# Design review: a nanobody against a type II secretion system protein E domain

The target is a bacterial type II secretion system protein E domain-containing protein, and the binder is a nanobody.

Target sequence, numbered sequentially as shown: MDIDEFVALSVKHNASDLHLCTGQRPMLRIDGELRGVAEAESVAPAQMATWCEALLTQEQRQQLQQNGQLDLALALAGGIRLRANFFLQNGGLSVALRRIASACPTLAELGTPEIVPAL

Starting nanobody, numbered the same way: QVQLQESGGGLVQAGDSLRLSCTTSGSTFSFFTMGWFRQAPGEEREFGASIDPDGSTNYADSVKGRFTISRDNAKNTVYLQMNSLKAEDTAVYYCAANLWNRGRGASGYTYWGQGTQVTVSS

Co-folded model of the target and the binder:
Amino acid sequence: MDIDEFVALSVKHNASDLHLCTGQRPMLRIDGELRGVAEAESVAPAQMATWCEALLTQEQRQQLQQNGQLDLALALAGGIRLRANFFLQNGGLSVALRRIASACPTLAELGTPEIVPAL
Amino acid sequence: QVQLQESGGGLVQAGDSLRLSCTTSGSTFSFFTMGWFRQAPGEEREFGASIDPDGSTNYADSVKGRFTISRDNAKNTVYLQMNSLKAEDTAVYYCAANLWNRGRGASGYTYWGQGTQVTVSS
Repeated sequence: MDIDEFVALSVKHNASDLHLCTGQRPMLRIDGELRGVAEAESVAPAQMATWCEALLTQEQRQQLQQNGQLDLALALAGGIRLRANFFLQNGGLSVALRRIASACPTLAELGTPEIVPAL
Repeated sequence: QVQLQESGGGLVQAGDSLRLSCTTSGSTFSFFTMGWFRQAPGEEREFGASIDPDGSTNYADSVKGRFTISRDNAKNTVYLQMNSLKAEDTAVYYCAANLWNRGRGASGYTYWGQGTQVTVSS
């Protein structure tokens, strides 16, 4: 299963998060609950490398290697937006993809700032 | 793994109609943008039409009004209805798929079929 298929599956199930971690089964967070993707195997290092090449430019891959992490926004067709955080840890590379709101709330709607999104 | 297979190409006369089909694999087809591109001999691959997950369509000016893209998500199939065909529509037609918002050019599409030949004789 390609990374695009995992991402599409996360949208299909209205997941808030998709976790792809080297050495672990792909996981979705649905209604606050983590669930494994059915019939998906643990992510191999070679597969994660292929997914990074699909999502990142060469410059971004170099940045990830130098800094140990990379944070960026991605957009699906049809306007759905994701926040992707790549990070190196023991056991290899991981990526977390979080669904983000399609419109920014106003200051009145927020009340006080709770979280400032990374740029 | 996403795989695309075109069908329905052939030889027709100018003024005729032809419907192309493209079947896809996998359970997530409905979340992809589907596109039809074409390539005449000696030319670069050219955008023809696309249909987004929400059903919104986009057409190149050269085919607008004559071609209609549609999709049947239950059958994992996208169609290109080509009416009022002209000799200049002769090309290999490719089905393509993409999940990401990367523009409408060929470089924005990740998955490609093998192509089906359409030949329009005058």

All structures and binding effects described here are computed estimates, not measurements, and only experiments could confirm them.

## 1. Phenylalanine in place of Trp100

The first candidate puts phenylalanine in place of Trp100, in the binder's CDR3. Computed binding goes down sharply, and the starting design remains the best design so far. Trp100 hydrogen-bonds to the target's Asp4 and sits against Asp4, Val7, Leu55, Leu74, Leu76 and Leu82. With phenylalanine, the prediction no longer places the binder reliably, so its new contacts cannot be read. A likely reason is that phenylalanine is smaller and has no polar group to keep the bond to Asp4.

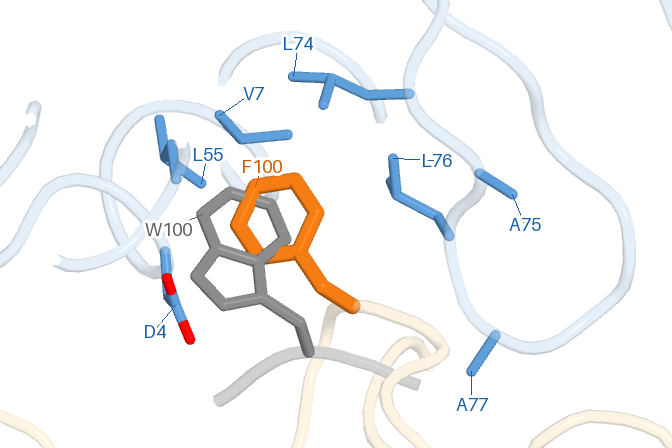
Phenylalanine (orange) in place of the binder's Trp100 (gray), with target residues including Asp4, Val7, Leu55, Leu74 and Leu76 in blue. In every panel, a dashed line is a polar contact in that particular model; only those that persist from model to model count as bonds in the text.

## 2. Serine in place of Arg102

This candidate carries serine in place of Arg102, also in CDR3. It comes out far behind in the prediction, and the starting design is kept. The side chain of Arg102 hydrogen-bonds to the backbone of the target's Ala54. Once serine is there, the binder has no dependable predicted placement. Serine is polar too, but much shorter, so it probably cannot reach as far as arginine does.

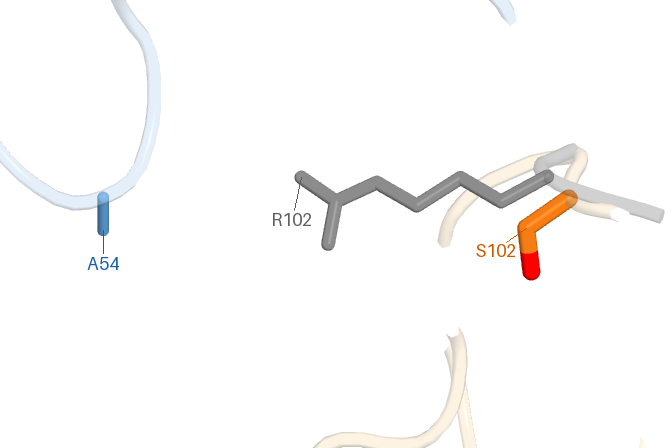
Serine in place of the binder's Arg102, shown with the target's Ala54.

## 3. Phenylalanine in place of Thr28 and of Trp100

Two mutations come together here: phenylalanine in place of Thr28, in CDR1, and phenylalanine in place of Trp100. Computed binding again falls a long way, and nothing is carried forward. Thr28 lies against the target's Ala8 and Leu9, while Trp100 has the contacts described above. The predicted placement is unreliable, so neither new side chain can be assessed. The Trp100 mutation is just as damaging alone, which makes it a plausible cause, but this candidate says little about position 28.

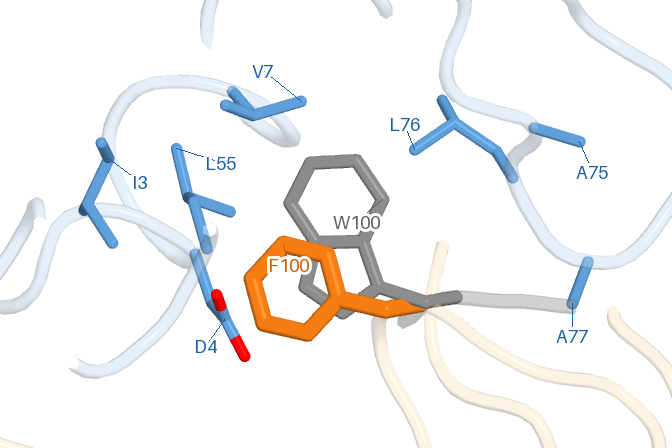
Phenylalanine in place of the binder's Trp100, laid onto the earlier design's pose, near the target's Asp4, Val7, Leu55 and Leu76.

## 4. Phenylalanine in place of Thr28, aspartate in place of Asn101

The next candidate pairs phenylalanine in place of Thr28 with aspartate in place of Asn101, in CDR3. It comes out ahead in the prediction and becomes the best design so far, so both mutations are carried forward. Phe28 keeps the contacts with the target's Ala8 and Leu9 and adds Met1 and Glu5. Asp101 keeps what Asn101 had: a backbone-to-backbone hydrogen bond with Ala75 and packing against it. The larger, more hydrophobic side chain at 28 may help, but the two mutations are not separated, so neither can take the credit.

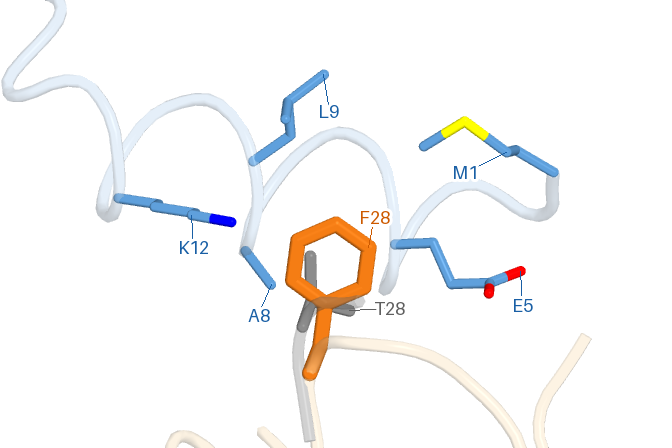
Phenylalanine in place of the binder's Thr28, with the target's Met1, Glu5, Ala8, Leu9 and Lys12.

## 5. Aspartate in place of Trp100, histidine in place of Tyr111

Both mutations here are in CDR3: aspartate in place of Trp100 and histidine in place of Tyr111. The candidate lands far behind in the prediction, and the best design so far stands. The two original residues share a neighbor, the target's Asp4, to which each hydrogen-bonds; Tyr111 also bonds to Asp2. The new placement cannot be trusted. Aspartate at 100 would give up a large aromatic surface and bring negative charge towards Asp4, a likely handicap, though the share due to histidine is unknown.

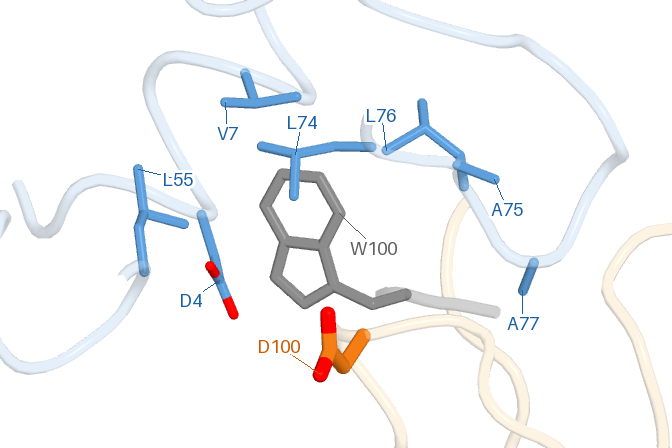
Aspartate in place of the binder's Trp100, laid onto the earlier design's pose, near the target's Asp4, Val7, Leu55, Leu74 and Leu76.

## 6. Phenylalanine in place of Trp100, with Phe28 and Asp101 present

Phenylalanine in place of Trp100 returns, now in the improved background. Computed binding drops steeply once more, and Trp100 stays. This time the contacts can be read. Phe100 still rests against the target's Asp4, Val7, Leu55, Leu74 and Leu76, but the hydrogen bond to Asp4 and the contact with Leu82 are gone. Most of the hydrophobic packing survives, so the loss of tryptophan's polar group and extra size probably matters.

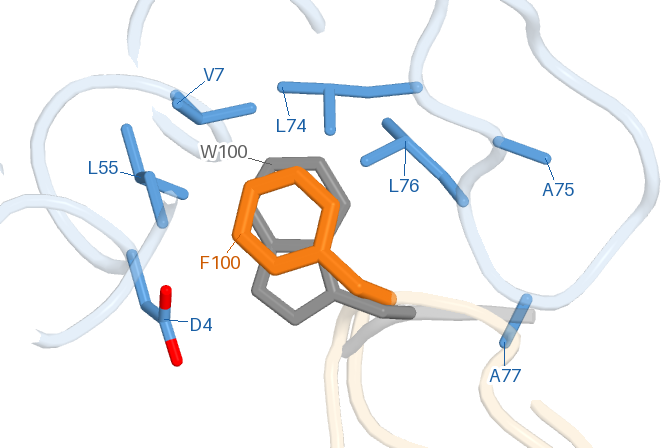
Phenylalanine in place of the binder's Trp100 in the updated design, with target residues including Asp4, Val7, Leu55, Leu74 and Leu76.

## 7. Isoleucine in place of Phe28, arginine in place of Trp100

This candidate has isoleucine in place of Phe28 and arginine in place of Trp100. It is predicted to bind far less well, so both original residues are retained. Phe28 touches the target's Met1, Glu5, Ala8 and Leu9; Trp100 fills its mostly hydrophobic site beside Asp4. No reliable placement emerges for the pair. Arginine's charge is probably a poor match for the leucines and valine around position 100, but the effect of isoleucine cannot be separated out.

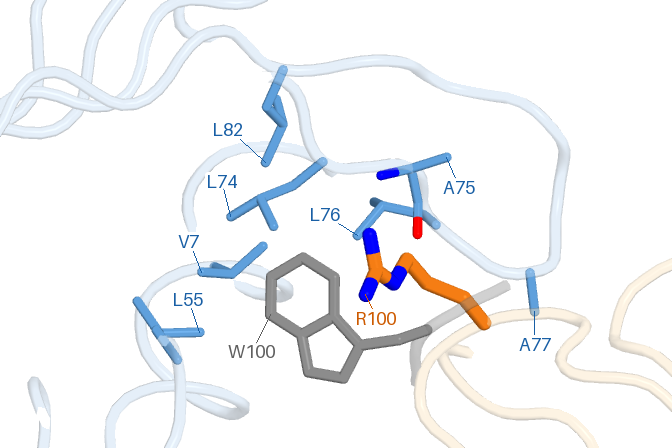
Arginine in place of the binder's Trp100, laid onto the earlier design's pose, near the target's Val7, Leu55, Leu74, Leu76 and Leu82.

## 8. Asparagine in place of Tyr111

Here asparagine takes the place of Tyr111, near the end of CDR3. Computed binding goes down by a wide margin, and the tyrosine is kept. Tyr111 hydrogen-bonds to the target's Asp2 and Asp4 and packs on Asp4. The prediction gives asparagine no settled contacts. Asparagine is polar but smaller and has no aromatic ring, so polarity alone is probably not enough here.

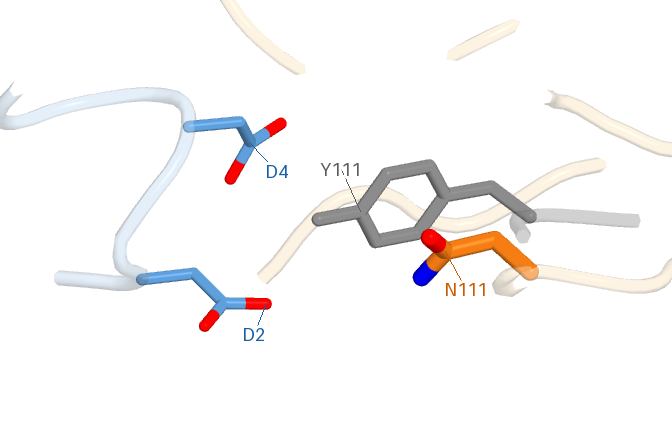
Asparagine in place of the binder's Tyr111, with the target's Asp2 and Asp4.

## 9. Glutamate in place of Tyr111

At the same position, this candidate has glutamate in place of Tyr111. It too finishes far behind in the prediction, leaving the best design so far unchanged. The contacts at stake are again those with the target's Asp2 and Asp4, and again the binder's placement is uncertain. Besides lacking the ring, glutamate would bring a negative charge to two acidic residues, where repulsion is likely.

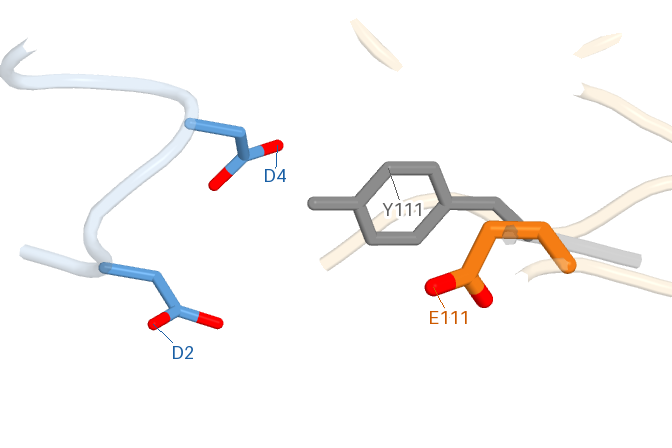
Glutamate in place of the binder's Tyr111, with the target's Asp2 and Asp4.

## 10. Methionine in place of Asn98

Methionine now stands in place of Asn98, at the start of the CDR3 contact region. The candidate does much worse in the prediction, and Asn98 stays. Asn98 has only marginal contact with the target's Ala77, whereas Met98 packs against it. Elsewhere, Trp100 loses its packing on Asp4. The local gain does not translate into better computed binding, and these contacts do not explain so large a fall.

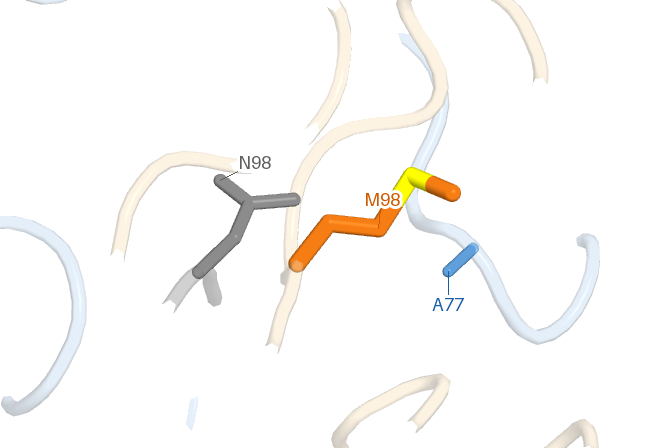
Methionine in place of the binder's Asn98, with the target's Ala77.

## 11. Tyrosine in place of Thr110

The mutation is tyrosine in place of Thr110, beside Tyr111 in CDR3. Computed binding goes down, plainly but less drastically than for Met98, and the threonine remains. Thr110 lies at the margin of the target's Asp4; Tyr110 is equally marginal, now near Asp2. Phe28 also loses its contact with Met1. The added bulk seems to earn no firm contact of its own, though the cause of the decline is unclear.

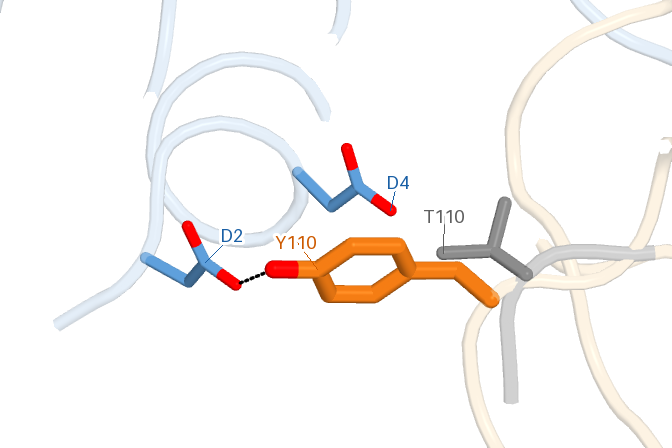
Tyrosine in place of the binder's Thr110, with the target's Asp2 and Asp4.

## 12. Lysine in place of Phe31

In CDR1, this candidate has lysine in place of Phe31. It falls far behind in the prediction, and Phe31 is retained. Phe31 packs on the target's Ala8, Val11 and Lys12. With lysine, the binder is no longer placed with any confidence. Lysine gives up the aromatic ring and sets a positive charge near the target's own Lys12, which is likely to be unfavorable.

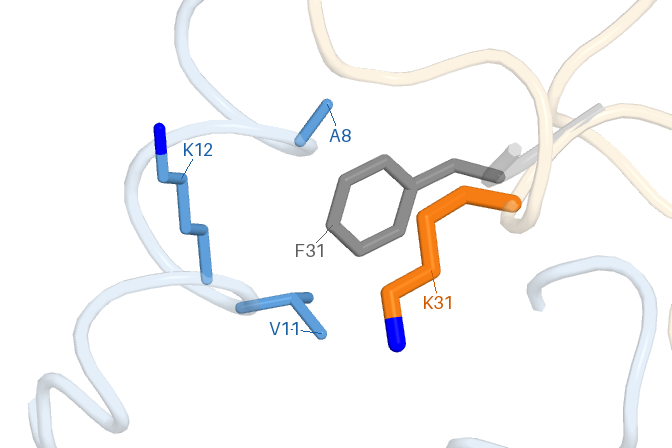
Lysine in place of the binder's Phe31, with the target's Ala8, Val11 and Lys12.

## 13. Glycine in place of Leu99

Glycine in place of Leu99, in CDR3, is the next mutation. Computed binding drops by a large amount, and the best design so far keeps its leucine. Leu99 packs on the target's Asp4, Val7 and Leu76 and shares a backbone-to-backbone hydrogen bond with Ala77. The glycine version has no trustworthy placement. Since glycine has no side chain to pack, the loss of hydrophobic contact is a reasonable explanation.

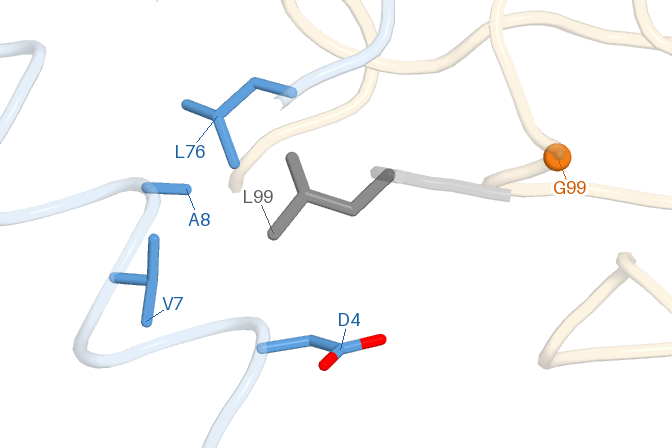
Glycine in place of the binder's Leu99, laid onto the earlier design's pose, with the target's Asp4, Val7, Ala8 and Leu76.

## 14. Tyrosine in place of Leu99

Position 99 changes again, to tyrosine in place of Leu99. The candidate comes out far behind in the prediction, so leucine stays. The same contacts with the target's Asp4, Val7, Leu76 and Ala77 are in play, and the new placement is too uncertain to show which survive. Tyrosine offers plenty of surface, but its polar hydroxyl may sit poorly beside Val7 and Leu76.

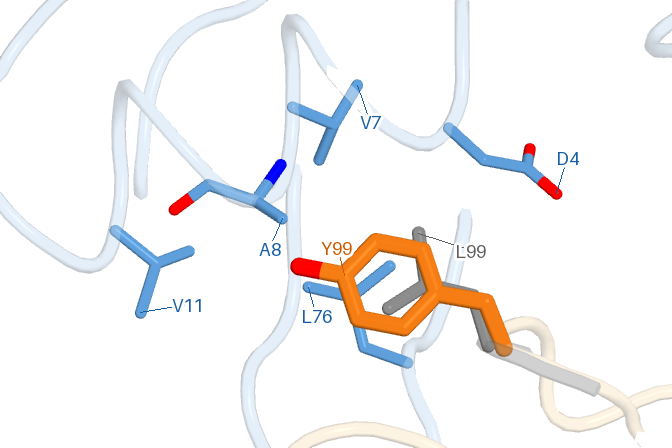
Tyrosine in place of the binder's Leu99, with the target's Asp4, Val7, Ala8, Val11 and Leu76.

## 15. Phenylalanine in place of Leu99

This candidate places phenylalanine in place of Leu99. Computed binding is essentially unchanged, and the best design so far keeps leucine. Phe99 holds every contact Leu99 makes with the target and adds Ala8. Against that, Phe28 loses Met1 and Leu9, and Trp100 loses its packing on Asp4. Gains and losses may roughly cancel. An aromatic ring is evidently tolerated here, which strengthens the suspicion that tyrosine's hydroxyl is the problem.

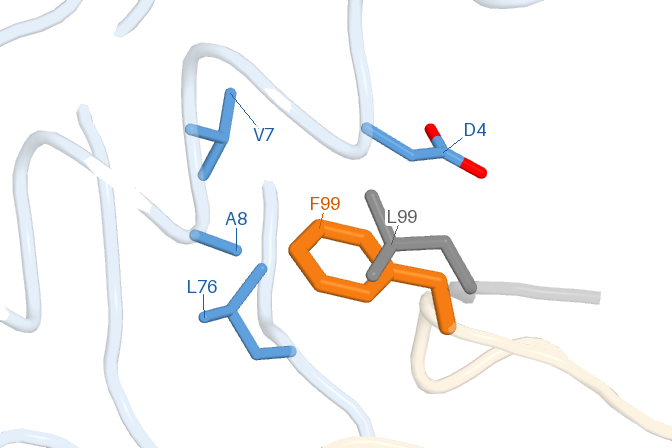
Phenylalanine in place of the binder's Leu99, with the target's Asp4, Val7, Ala8 and Leu76.

## 16. Tyrosine in place of Phe31

Back in CDR1, tyrosine stands in place of Phe31. The candidate comes out ahead in the prediction and is the best design so far, so Tyr31 is carried forward. The listed contacts are identical before and after: the target's Ala8, Val11 and Lys12. They therefore do not account for the gain. Tyrosine keeps the ring and adds a polar hydroxyl, which may suit a site that mixes hydrophobic residues with a charged lysine.

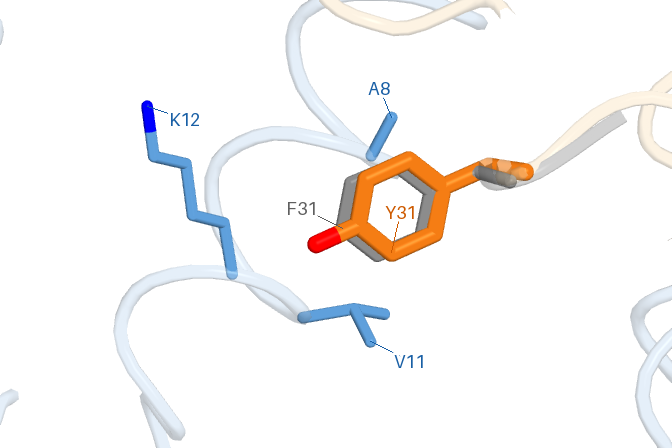
Tyrosine in place of the binder's Phe31, with the target's Ala8, Val11 and Lys12.

## 17. Arginine in place of Thr33

The mutation is arginine in place of Thr33, at the end of CDR1. Computed binding goes up, and Arg33 joins the best design so far. Thr33 has only a marginal contact with the target's Ala77, while Arg33 packs on it. Pro53, in CDR2, also gains contact with Gly78, and Trp100 gives up its packing on Asp4 while keeping the hydrogen bond. Arginine's longer side chain probably helps to cover this loop.

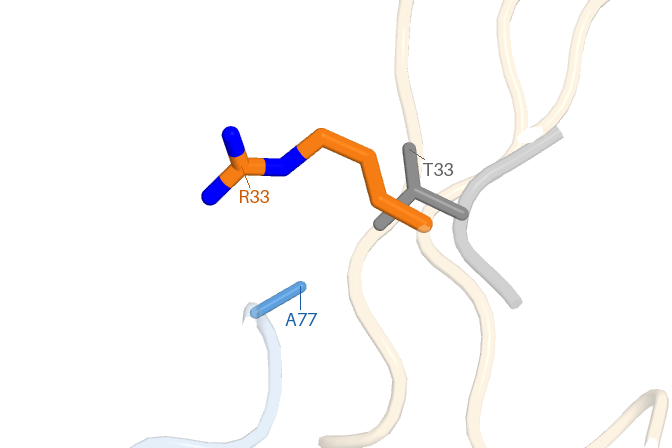
Arginine in place of the binder's Thr33, with the target's Ala77.

## 18. Aspartate in place of Pro53

In CDR2, aspartate takes the place of Pro53. The candidate comes out behind in the prediction, and proline is kept. Pro53 packs on the target's Ala77 and Gly78; Asp53 loses Ala77 and has only a faint contact with Gly78. Trp100 regains its packing on Asp4, but that does not offset the decline. A charged side chain is probably less suited than proline to this small, uncharged pair.

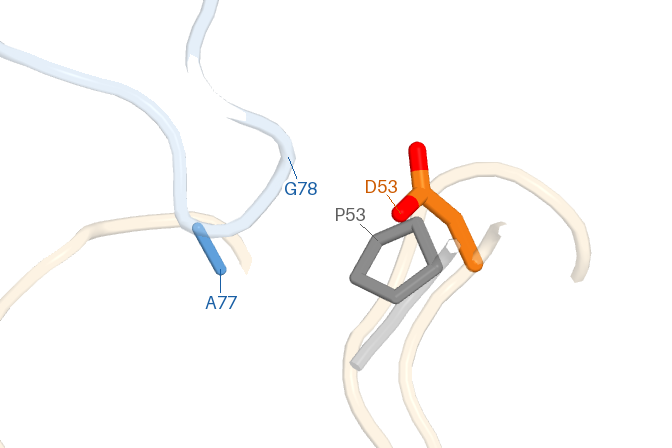
Aspartate in place of the binder's Pro53, with the target's Ala77 and Gly78.

## The overall best design

The best design overall is the candidate from section 17, with Phe28, Tyr31, Arg33 and Asp101. Its computed binding is far ahead of the starting design's, and its predicted placement is confident.

Final sequence: QVQLQESGGGLVQAGDSLRLSCTTSGSFFSYFRMGWFRQAPGEEREFGASIDPDGSTNYADSVKGRFTISRDNAKNTVYLQMNSLKAEDTAVYYCAANLWDRGRGASGYTYWGQGTQVTVSS

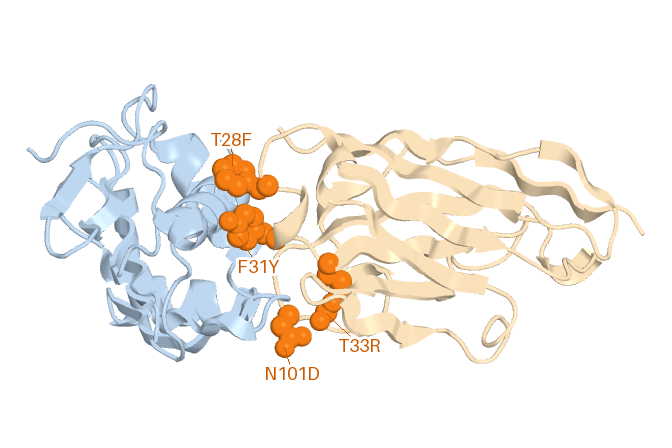
The whole final complex, with the target in pale blue, the binder in pale orange and the side chains that differ from the start as orange spheres.

## What this target wants from a binder

The predictions favor a CDR3 centered on Trp100, set among the target's Val7, Leu55, Leu74, Leu76 and Leu82 and hydrogen-bonded to Asp4. Phenylalanine falls short there even when most of the packing remains. Next to it, position 99 calls for a hydrophobic side chain: leucine and phenylalanine are about equal, while glycine and tyrosine fare badly. Arg102 should stay for its reach to Ala54's backbone, and Tyr111 for its ring and its bonds to Asp2 and Asp4. Glutamate at 111 is best avoided beside those acidic residues.

In CDR1, position 31 favors an aromatic residue, with tyrosine ahead of phenylalanine and lysine a poor choice near Lys12. Arginine at 33 and proline at 53 suit the Ala77 and Gly78 loop. Phe28 and Asp101 are worth keeping as a pair, since their separate effects are unknown. Extra bulk is no advantage in itself: methionine at 98 and tyrosine at 110 both lower computed binding, for reasons the contacts leave largely open.